Mutating a minibinder against a Mucilaginibacter amino-acid N-acetyltransferase

The binder covered a patch of the Mucilaginibacter amino-acid N-acetyltransferase made up of one helix, the loop after it and the neighboring strands. This surface mixed nonpolar side chains with polar and charged ones. All structures were computed, and each effect on binding was a judgment based on the predicted interface, not a measurement.

Target sequence: MKIENAANYRDEVIGLLATENLPVADLPLNLNNFLVALQNNEVIGVAGLEVYGTGALLRSLAVHAAHRGQGIADQLLQNISALGSLKGINELYLLTETAPAYFEKKGFVNITRAEVPAGVQQSSEFSHVCPQSAIVMKKII

Starting binder, 65 residues: SEEEEEEAFERLADEALELMLRLQESGLSKEEEESLRRMISEMRRQLRRMRRRLQRMRRERRRRQ

Computed backbone of the complex, before any changes:
């Protein structure tokens, strides 16, 4: 398994996200802030950042169902966080409906939507793509 | 130009991540690990300098508009 920049894997990223019922219509035009996990030249995982100053929205974290339970999500999260840090990001934000316990184990804490920076709140994910009931979480990196 | 500096910043960030990924691999000697850590540290410093330059260029462009 190998982690790479997602820039040349857009169609494969869209396919994986669609299969996992995650948003695809609001993906950025370029995927320079996205990473893929590859196995046998197949995209089996993805994670991405949307950058807003020194904060970033962590989005599109997914692992192909056939490859779960092998620590791929953990490696994607570790390396997308490293990429953010290299680019001057100090804070990661995310929305989750179903996985708050997973992200708590990774150092995220639950926060209110009012505590999220205005730039991040302007994202499609915060404004209309994710339901208002989604849990907002933050990690300092 | 601002566009050229942005492209160079992105390339350097990708290169630094590649070295960090190599550091996660098994089979490296202590000397190789130390060399990679030094290279990554220097790249992180350069990325911070480039980010500050980009911020100055963006503020200067907005002021002229």
């Amino acid at each position: 398994m190998k982690i790479e920049n997602a820039a040349n894997y857009r169609d494969e990223v869209i396919g994986l996200l669609a299969t996992e019922n995650l948003p695809v219509a609001d993906l950025p035009l370029n995927l320079n802030n996205f990473l893929v996990a590859l196995q046998n030249n197949e995209v089996i995982g993805v994670a991405g950042l949307e950058v807003y100053g020194t904060g970033a929205l962590l989005r599109s974290l997914a692992v192909h169902a056939a490859h779960r339970g092998q620590g791929i999500a953990d490696q994607l999260l570790q390396n997308i966080s490293a990429l953010g840090s290299l680019k001057g990001i100090n804070e990661l934000y995310l929305l989750t409906e179903t996985a708050p316990a997973y992200f708590e184990k990774k150092g995220f804490v639950n926060i209110t939507r009012a505590e999220v920076p205005a730039g991040v709140q302007q994202s499609s994910e915060f404004s209309h793509v994710c339901p208002q009931s989604a849990i907002v979480m933050k990690k300092i990196i | 130009s601002e566009e050229e500096e942005e492209e160079a910043f992105e390339r350097l960030a990708d290169e630094a991540l590649e070295l960090m990924l190599r550091l996660q691999e098994s089979g490296l000697s202590k000397e190789e690990e130390e060399s990679l850590r030094r290279m990554i540290s220097e790249m992180r410093r350069q990325l911070r300098r480039m980010r500050r330059r980009l911020q100055r260029m963006r503020r200067e462009r907005r002021r002229r508009q």

The target's helix contributed N79, A82, L83, S85, L86 and K87, followed by G88 in the loop, while its strands contributed K2, I3, E4, N5 and L35. The binder met this surface with two helices. Each design was made from the best one so far, called the parent, and compared with it.

1. The binder was mutated from E to Y at position 10 and Q to M at position 24. With the parent as the baseline, predicted affinity fell sharply. On the binder's first helix, E10 had formed a salt bridge with target K87 and Q24 a hydrogen bond with target N79. The mutant could not be placed reliably on the target. Losing either polar interaction could have been responsible.

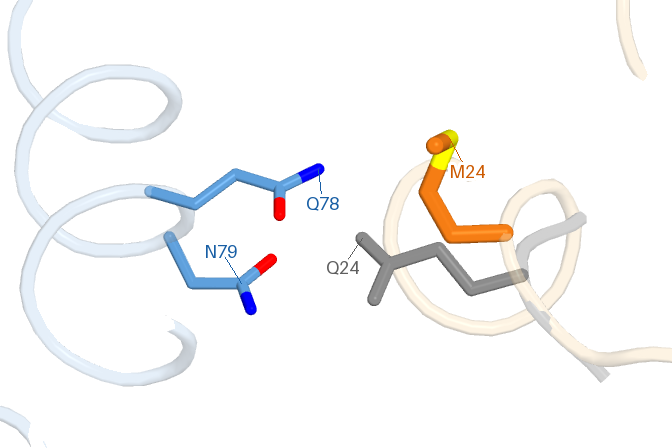
Q to M at position 24, overlaid on the parent's pose near target Q78 and N79, with the old side chain gray, the new one orange and target residues blue. Throughout, dashed lines are the polar contacts of just the one model drawn; the description keeps to bonds found in a majority of the models.

2. For F to T at position 9 with E to D at position 10, the binding outlook was likely positive. Binder T9 gave up the phenylalanine's contact with target K87, but the shorter D10 kept the salt bridge. Elsewhere, binder D14 gained a salt bridge to K87, A13 reached target L86, and R51 hydrogen-bonded to the L86 backbone. The binder may have seated better, though neither mutation could be credited alone. This design became the parent.

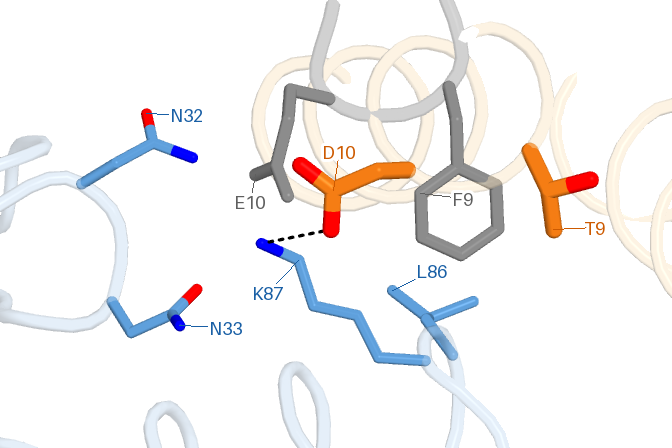
F to T at position 9 and E to D at position 10, with target N32, N33, L86 and K87.

3. The predicted affinity conferred by T to H at position 9 exceeded that of the parent. Threonine had made no lasting contact, whereas histidine lay against target K87. Its ring probably supplied a surface for the lysine's long side chain that threonine was too short to offer. H9 was carried forward.

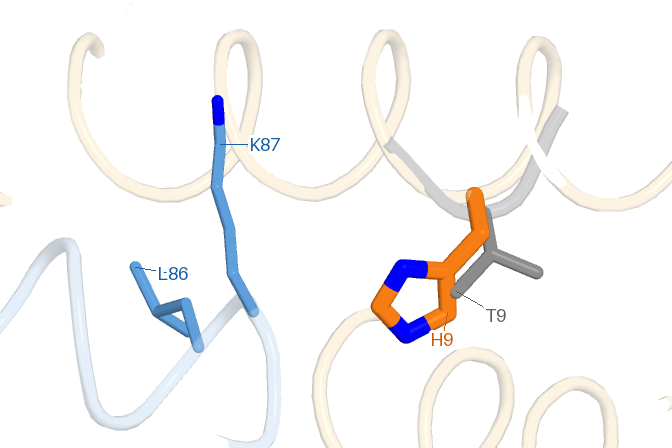
T to H at position 9, with target L86 and K87.

4. A binder carrying L to E at position 21 and L to F at position 47 was predicted to underperform the parent by a wide margin. Binder L21 had rested against target I3 and N79, and L47, on the second helix, against target L86. No dependable binding geometry emerged. A charge at one nonpolar contact and a bulky ring at the other were both plausible causes.

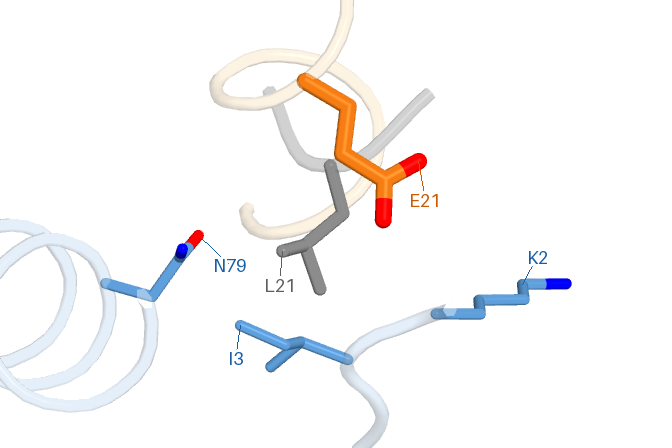
L to E at position 21, with target K2, I3 and N79.

5. Relative to the parent, Q to L at position 24 with R to W at position 44 greatly lowered predicted affinity. Binder Q24 had hydrogen-bonded to target N79, and R44, on the second helix, had lain against target L86. The mutant's position on the target was uncertain. Leucine could not replace the amide's hydrogen bond, and tryptophan may have been too bulky.

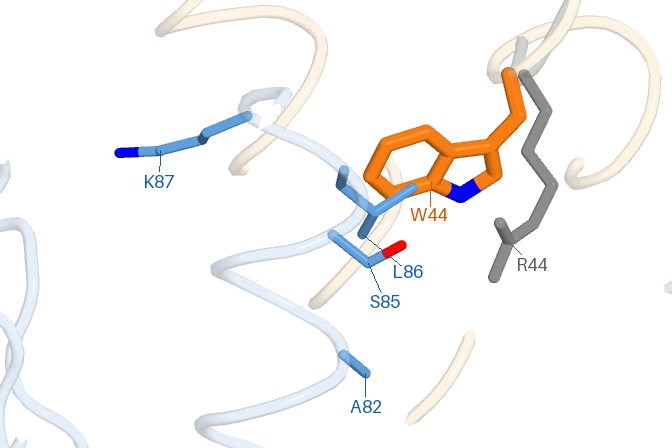
R to W at position 44, overlaid on the parent's pose near target A82, S85, L86 and K87.

6. With D to A at position 14 and L to E at position 47, the binding outlook was likely very negative. The mutations removed binder D14's salt bridge to target K87 and put a carboxylate where L47 had met target L86. No reliable complex was predicted, perhaps in part because a charge is costly to bury against leucine.

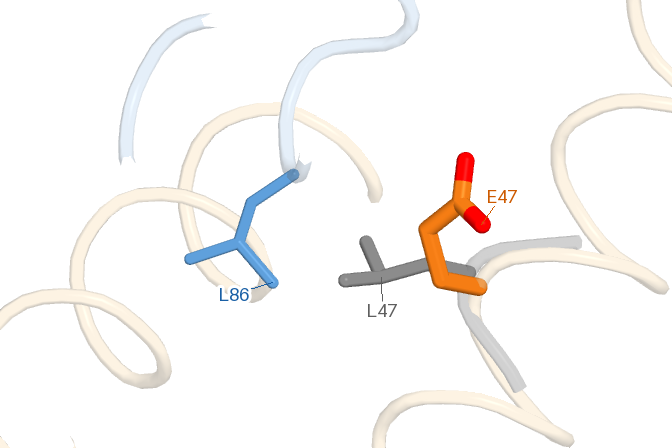
L to E at position 47, overlaid on the parent's pose near target L86.

7. The modelled affinity conferred by Q to R at position 24 and E to P at position 25 trailed far behind the parent's. Binder Q24 had bonded to target N79, while E25, in the loop, had only grazed target K2. The mutant had no well-defined placement. Arginine may have fitted poorly beside N79, or proline may have distorted the end of the first helix.

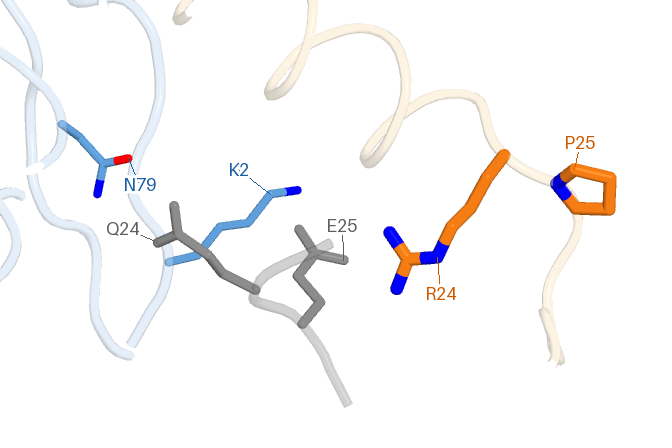
Q to R at position 24 and E to P at position 25, overlaid on the parent's pose near target K2 and N79.

8. A binder carrying only L to A at position 47 was predicted to bind far less well than the parent. With the leucine that had touched target L86 cut back to a methyl group, the binder could no longer be docked with confidence. Since phenylalanine and glutamate had also appeared in poorly rated designs, leucine's particular size and shape seemed to matter here.

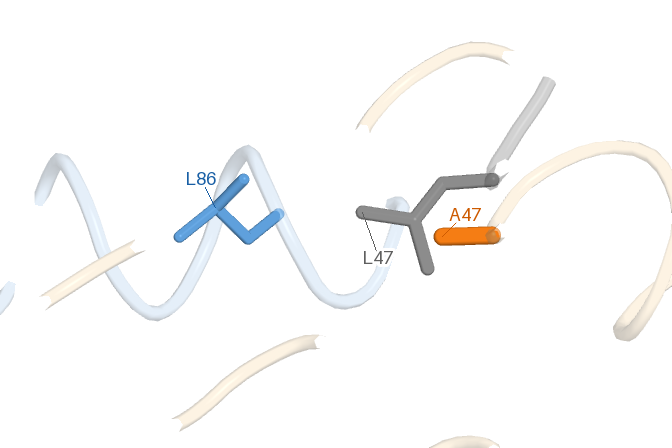
L to A at position 47, with target L86.

9. Against the parent, L to M at position 17 with M to I at position 20 raised predicted affinity. Binder L17 had contacted target L35, L83 and L86. M17 left L35 but kept L83 and L86 and added N79 and A82. Binder I20 preserved the contact with L86, and L21 newly reached target E4. Flexible methionine may have followed the target helix more closely, although its effect was not separated from that of I20. Both mutations were carried forward.

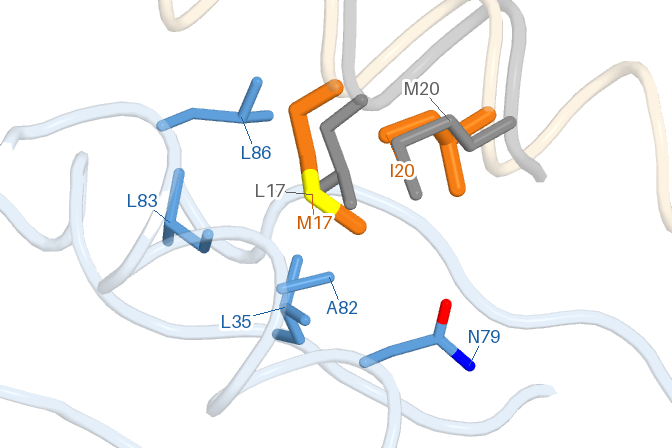
L to M at position 17 and M to I at position 20, with target L35, N79, A82, L83 and L86.

10. For M to Q at position 17 with R to Y at position 44, the predicted binding outlook was strongly negative. Binder M17 had lain along target N79, A82, L83 and L86, while R44 by then only brushed L86. The mutant found no convincing position. Glutamine's polar amide probably suited this largely nonpolar patch poorly, but the tyrosine could also have contributed.

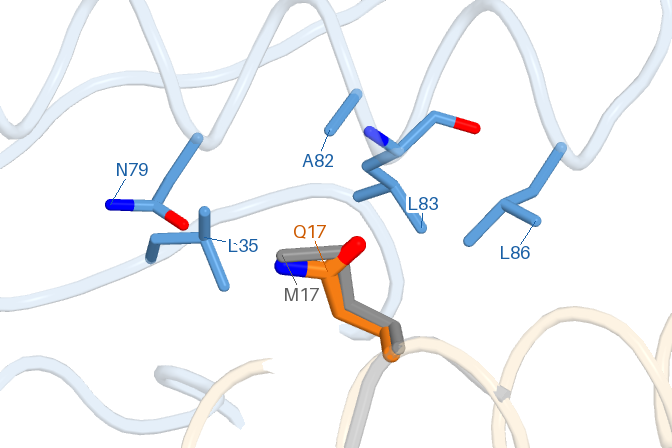
M to Q at position 17, overlaid on the parent's pose near target L35, N79, A82, L83 and L86.

11. The computed affinity conferred by M to I at position 17 and L to F at position 47 fell far short of the parent's. Both original side chains had touched target L86, and their replacements left the binder's placement unresolved. The new residues were still hydrophobic, so shape was the likelier problem, whether isoleucine's branching near the backbone or phenylalanine's broad ring.

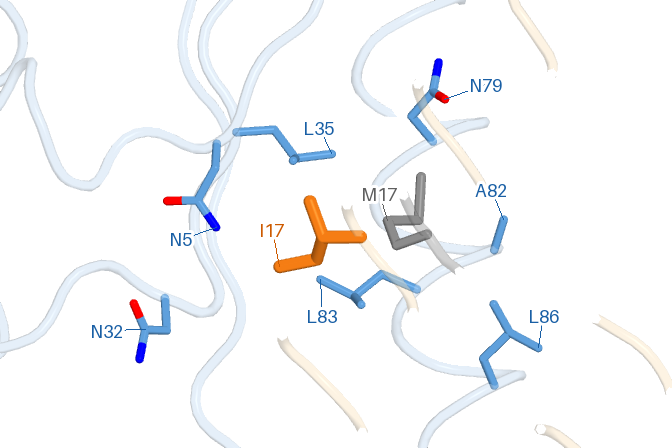
M to I at position 17, with target N5, N32, L35, N79, A82, L83 and L86.

12. A binder carrying L to Q at position 21 was expected to underperform the parent badly. Binder L21 had spanned target I3, E4 and N79, and with glutamine no trustworthy arrangement was found. This single mutation suggested that the spot between strand and helix needed a nonpolar side chain, despite the polar residues around it.

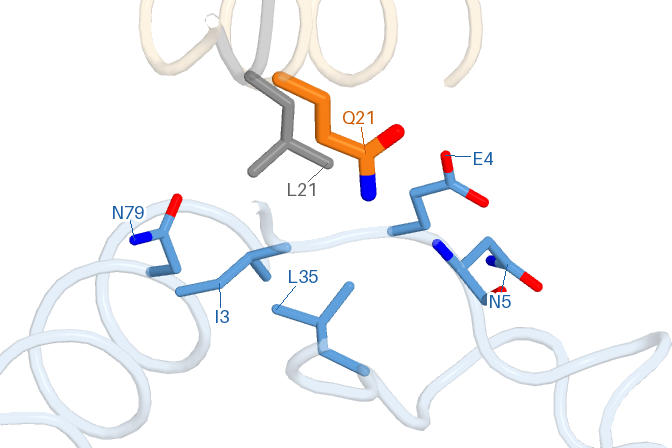
L to Q at position 21, with target I3, E4, N5, L35 and N79.

13. With the parent as the reference, D to N at position 14 kept predicted affinity near baseline. Binder N14 replaced the salt bridge to target K87 with a hydrogen bond to the same residue. A neutral partner of similar shape was apparently sufficient, but it offered no clear gain, and D14 was retained.

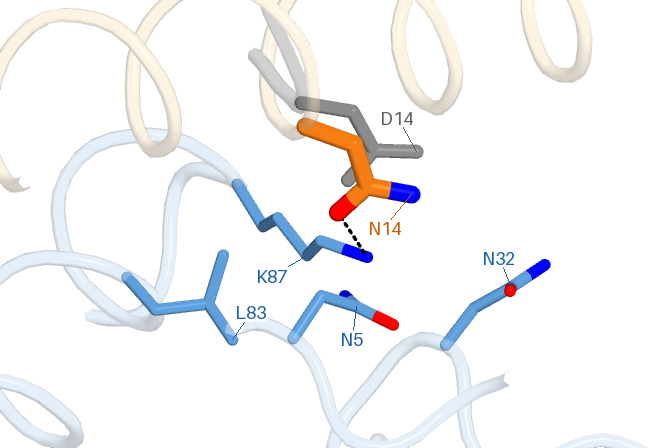
D to N at position 14, with target N5, N32, L83 and K87.

14. With L to H at position 21 and L to W at position 47, the binding outlook was likely much poorer. Rings replaced the binder leucines that had met target I3, E4 and N79 at one site and L86 at the other, and the predicted complex became unreliable. Histidine's polarity and tryptophan's bulk could each have spoiled the fit.

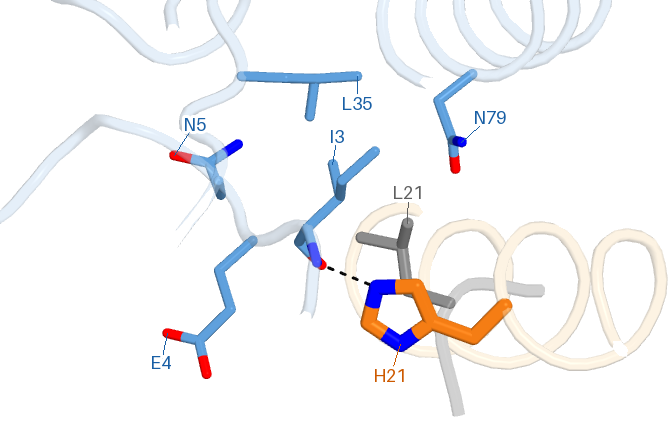
L to H at position 21, with target I3, E4, N5, L35 and N79.

15. The predicted affinity conferred by E to D at position 25 and R to M at position 44 lay far below the parent's. Binder D25 lost the faint contact with target K2, while M44 skimmed target L86 as arginine had. The binder shifted, however, losing its D10 salt bridge to target K87 and its L47 contact with L86. The marginal contacts at the mutated positions did not explain this movement.

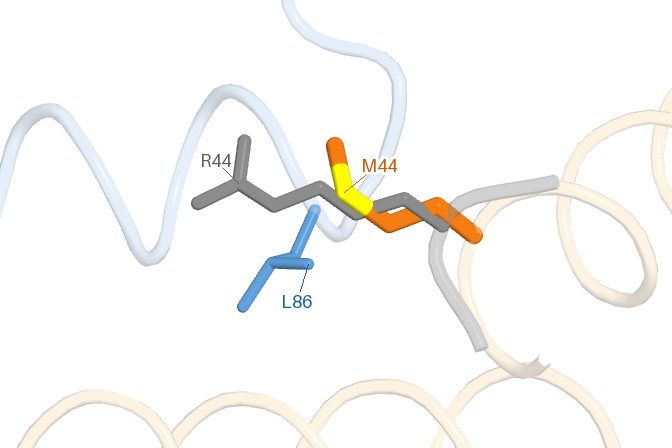
R to M at position 44, with target L86.

16. A binder carrying A to L at position 16 and L to M at position 47 was predicted to perform far worse than the parent. Binder A16 and L47 had both bordered target L86, and the mutant could not be positioned with any certainty. The larger residue at 16 may have crowded L86, or methionine may have failed to reproduce leucine's branched shape.

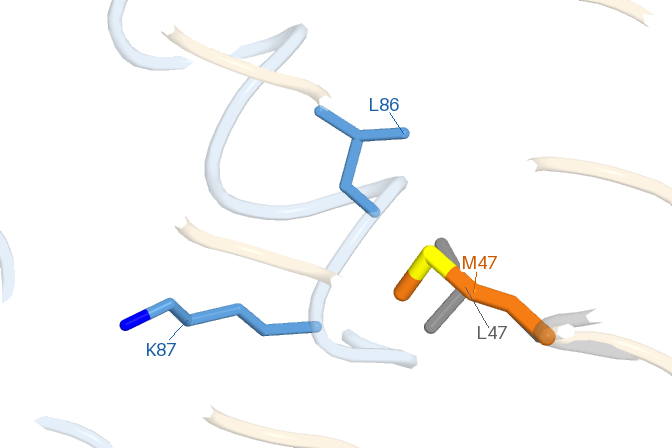
L to M at position 47, overlaid on the parent's pose near target L86 and K87.

17. Compared with the parent, A to Y at position 13 with D to W at position 14 lowered predicted affinity steeply. Binder Y13 kept alanine's contacts with target L86 and K87, added L83 and hydrogen-bonded to N33. W14 touched target N5, N32, L35 and L83 and bonded to the N32 backbone. Binder R51 also reached target K87, but the position 14 salt bridge and binder L21's contact with target E4 disappeared. The added contacts did not account for the result, though the large rings may have disturbed the seating.

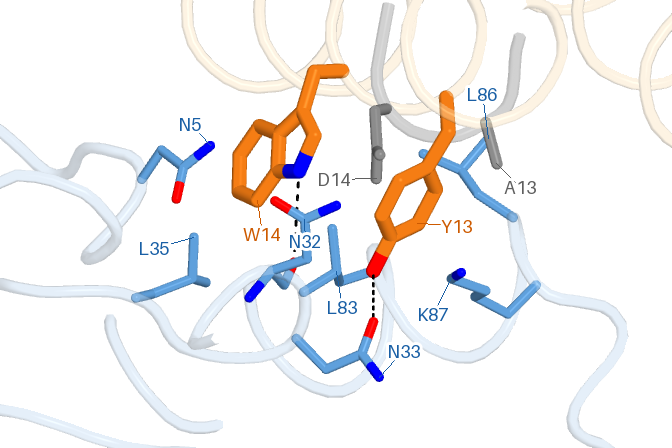
A to Y at position 13 and D to W at position 14, with target N5, N32, N33, L35, L83, L86 and K87.

18. For E to I at position 2 with H to F at position 9, the binding outlook was likely negative. Neither residue at binder position 2 engaged the target consistently, and F9 lay against target K87 as histidine had. Yet binder D10 lost its salt bridge to K87, and R51 its hydrogen bond to the target's L86 backbone. Histidine may have supported these neighboring interactions better, although an indirect effect of I2 was not excluded.

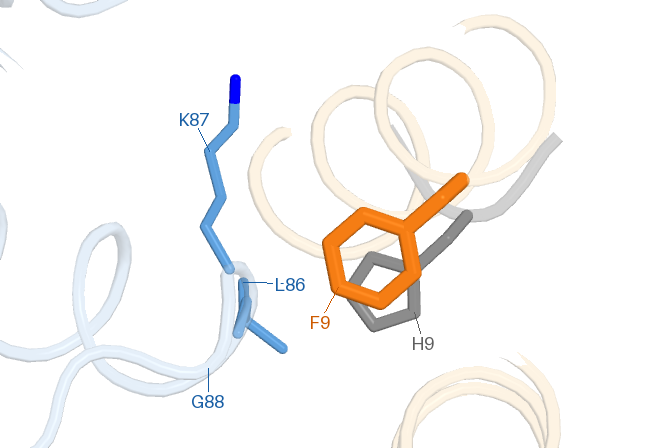
H to F at position 9, with target L86, K87 and G88.

The best binder was design 9, which differed from the start at H9, D10, M17 and I20. Its interface was modelled with confidence, and it was predicted to bind far better than the starting design.

Final binder: SEEEEEEAHDRLADEAMELILRLQESGLSKEEEESLRRMISEMRRQLRRMRRRLQRMRRERRRRQ

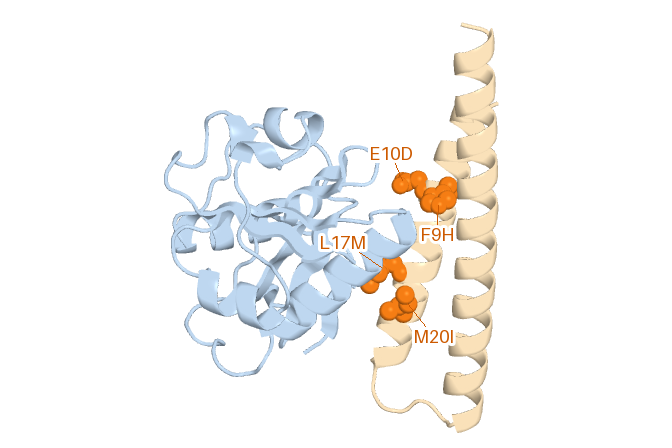
The whole final complex, with the target pale blue, the binder pale orange and the side chains that differ from the start as orange spheres.

Overall, the predictions favored a binder that enclosed target L86 with closely fitting nonpolar side chains: alanines at 13 and 16, methionine at 17, isoleucine at 20 and leucine at 47. M17 extended this contact along the target helix, and binder L21 joined it to the strand at target I3 and E4. The leucines at 21 and 47 had the clearest support, since a single mutation at either caused a large predicted loss.

Around this core, the predictions favored histidine at binder position 9, aspartate at 10 and either aspartate or asparagine at 14, all facing target K87. Binder Q24 and R51 supplied hydrogen bonds to target N79 and the L86 backbone. The changes to avoid were a polar residue at 21 and a smaller one at 47. On the weaker evidence of paired mutations, the predictions also disfavored other replacements at 47, glutamine or isoleucine at 17, bulky residues at 13, 14 and 16, and changes at 24, 25 or 44.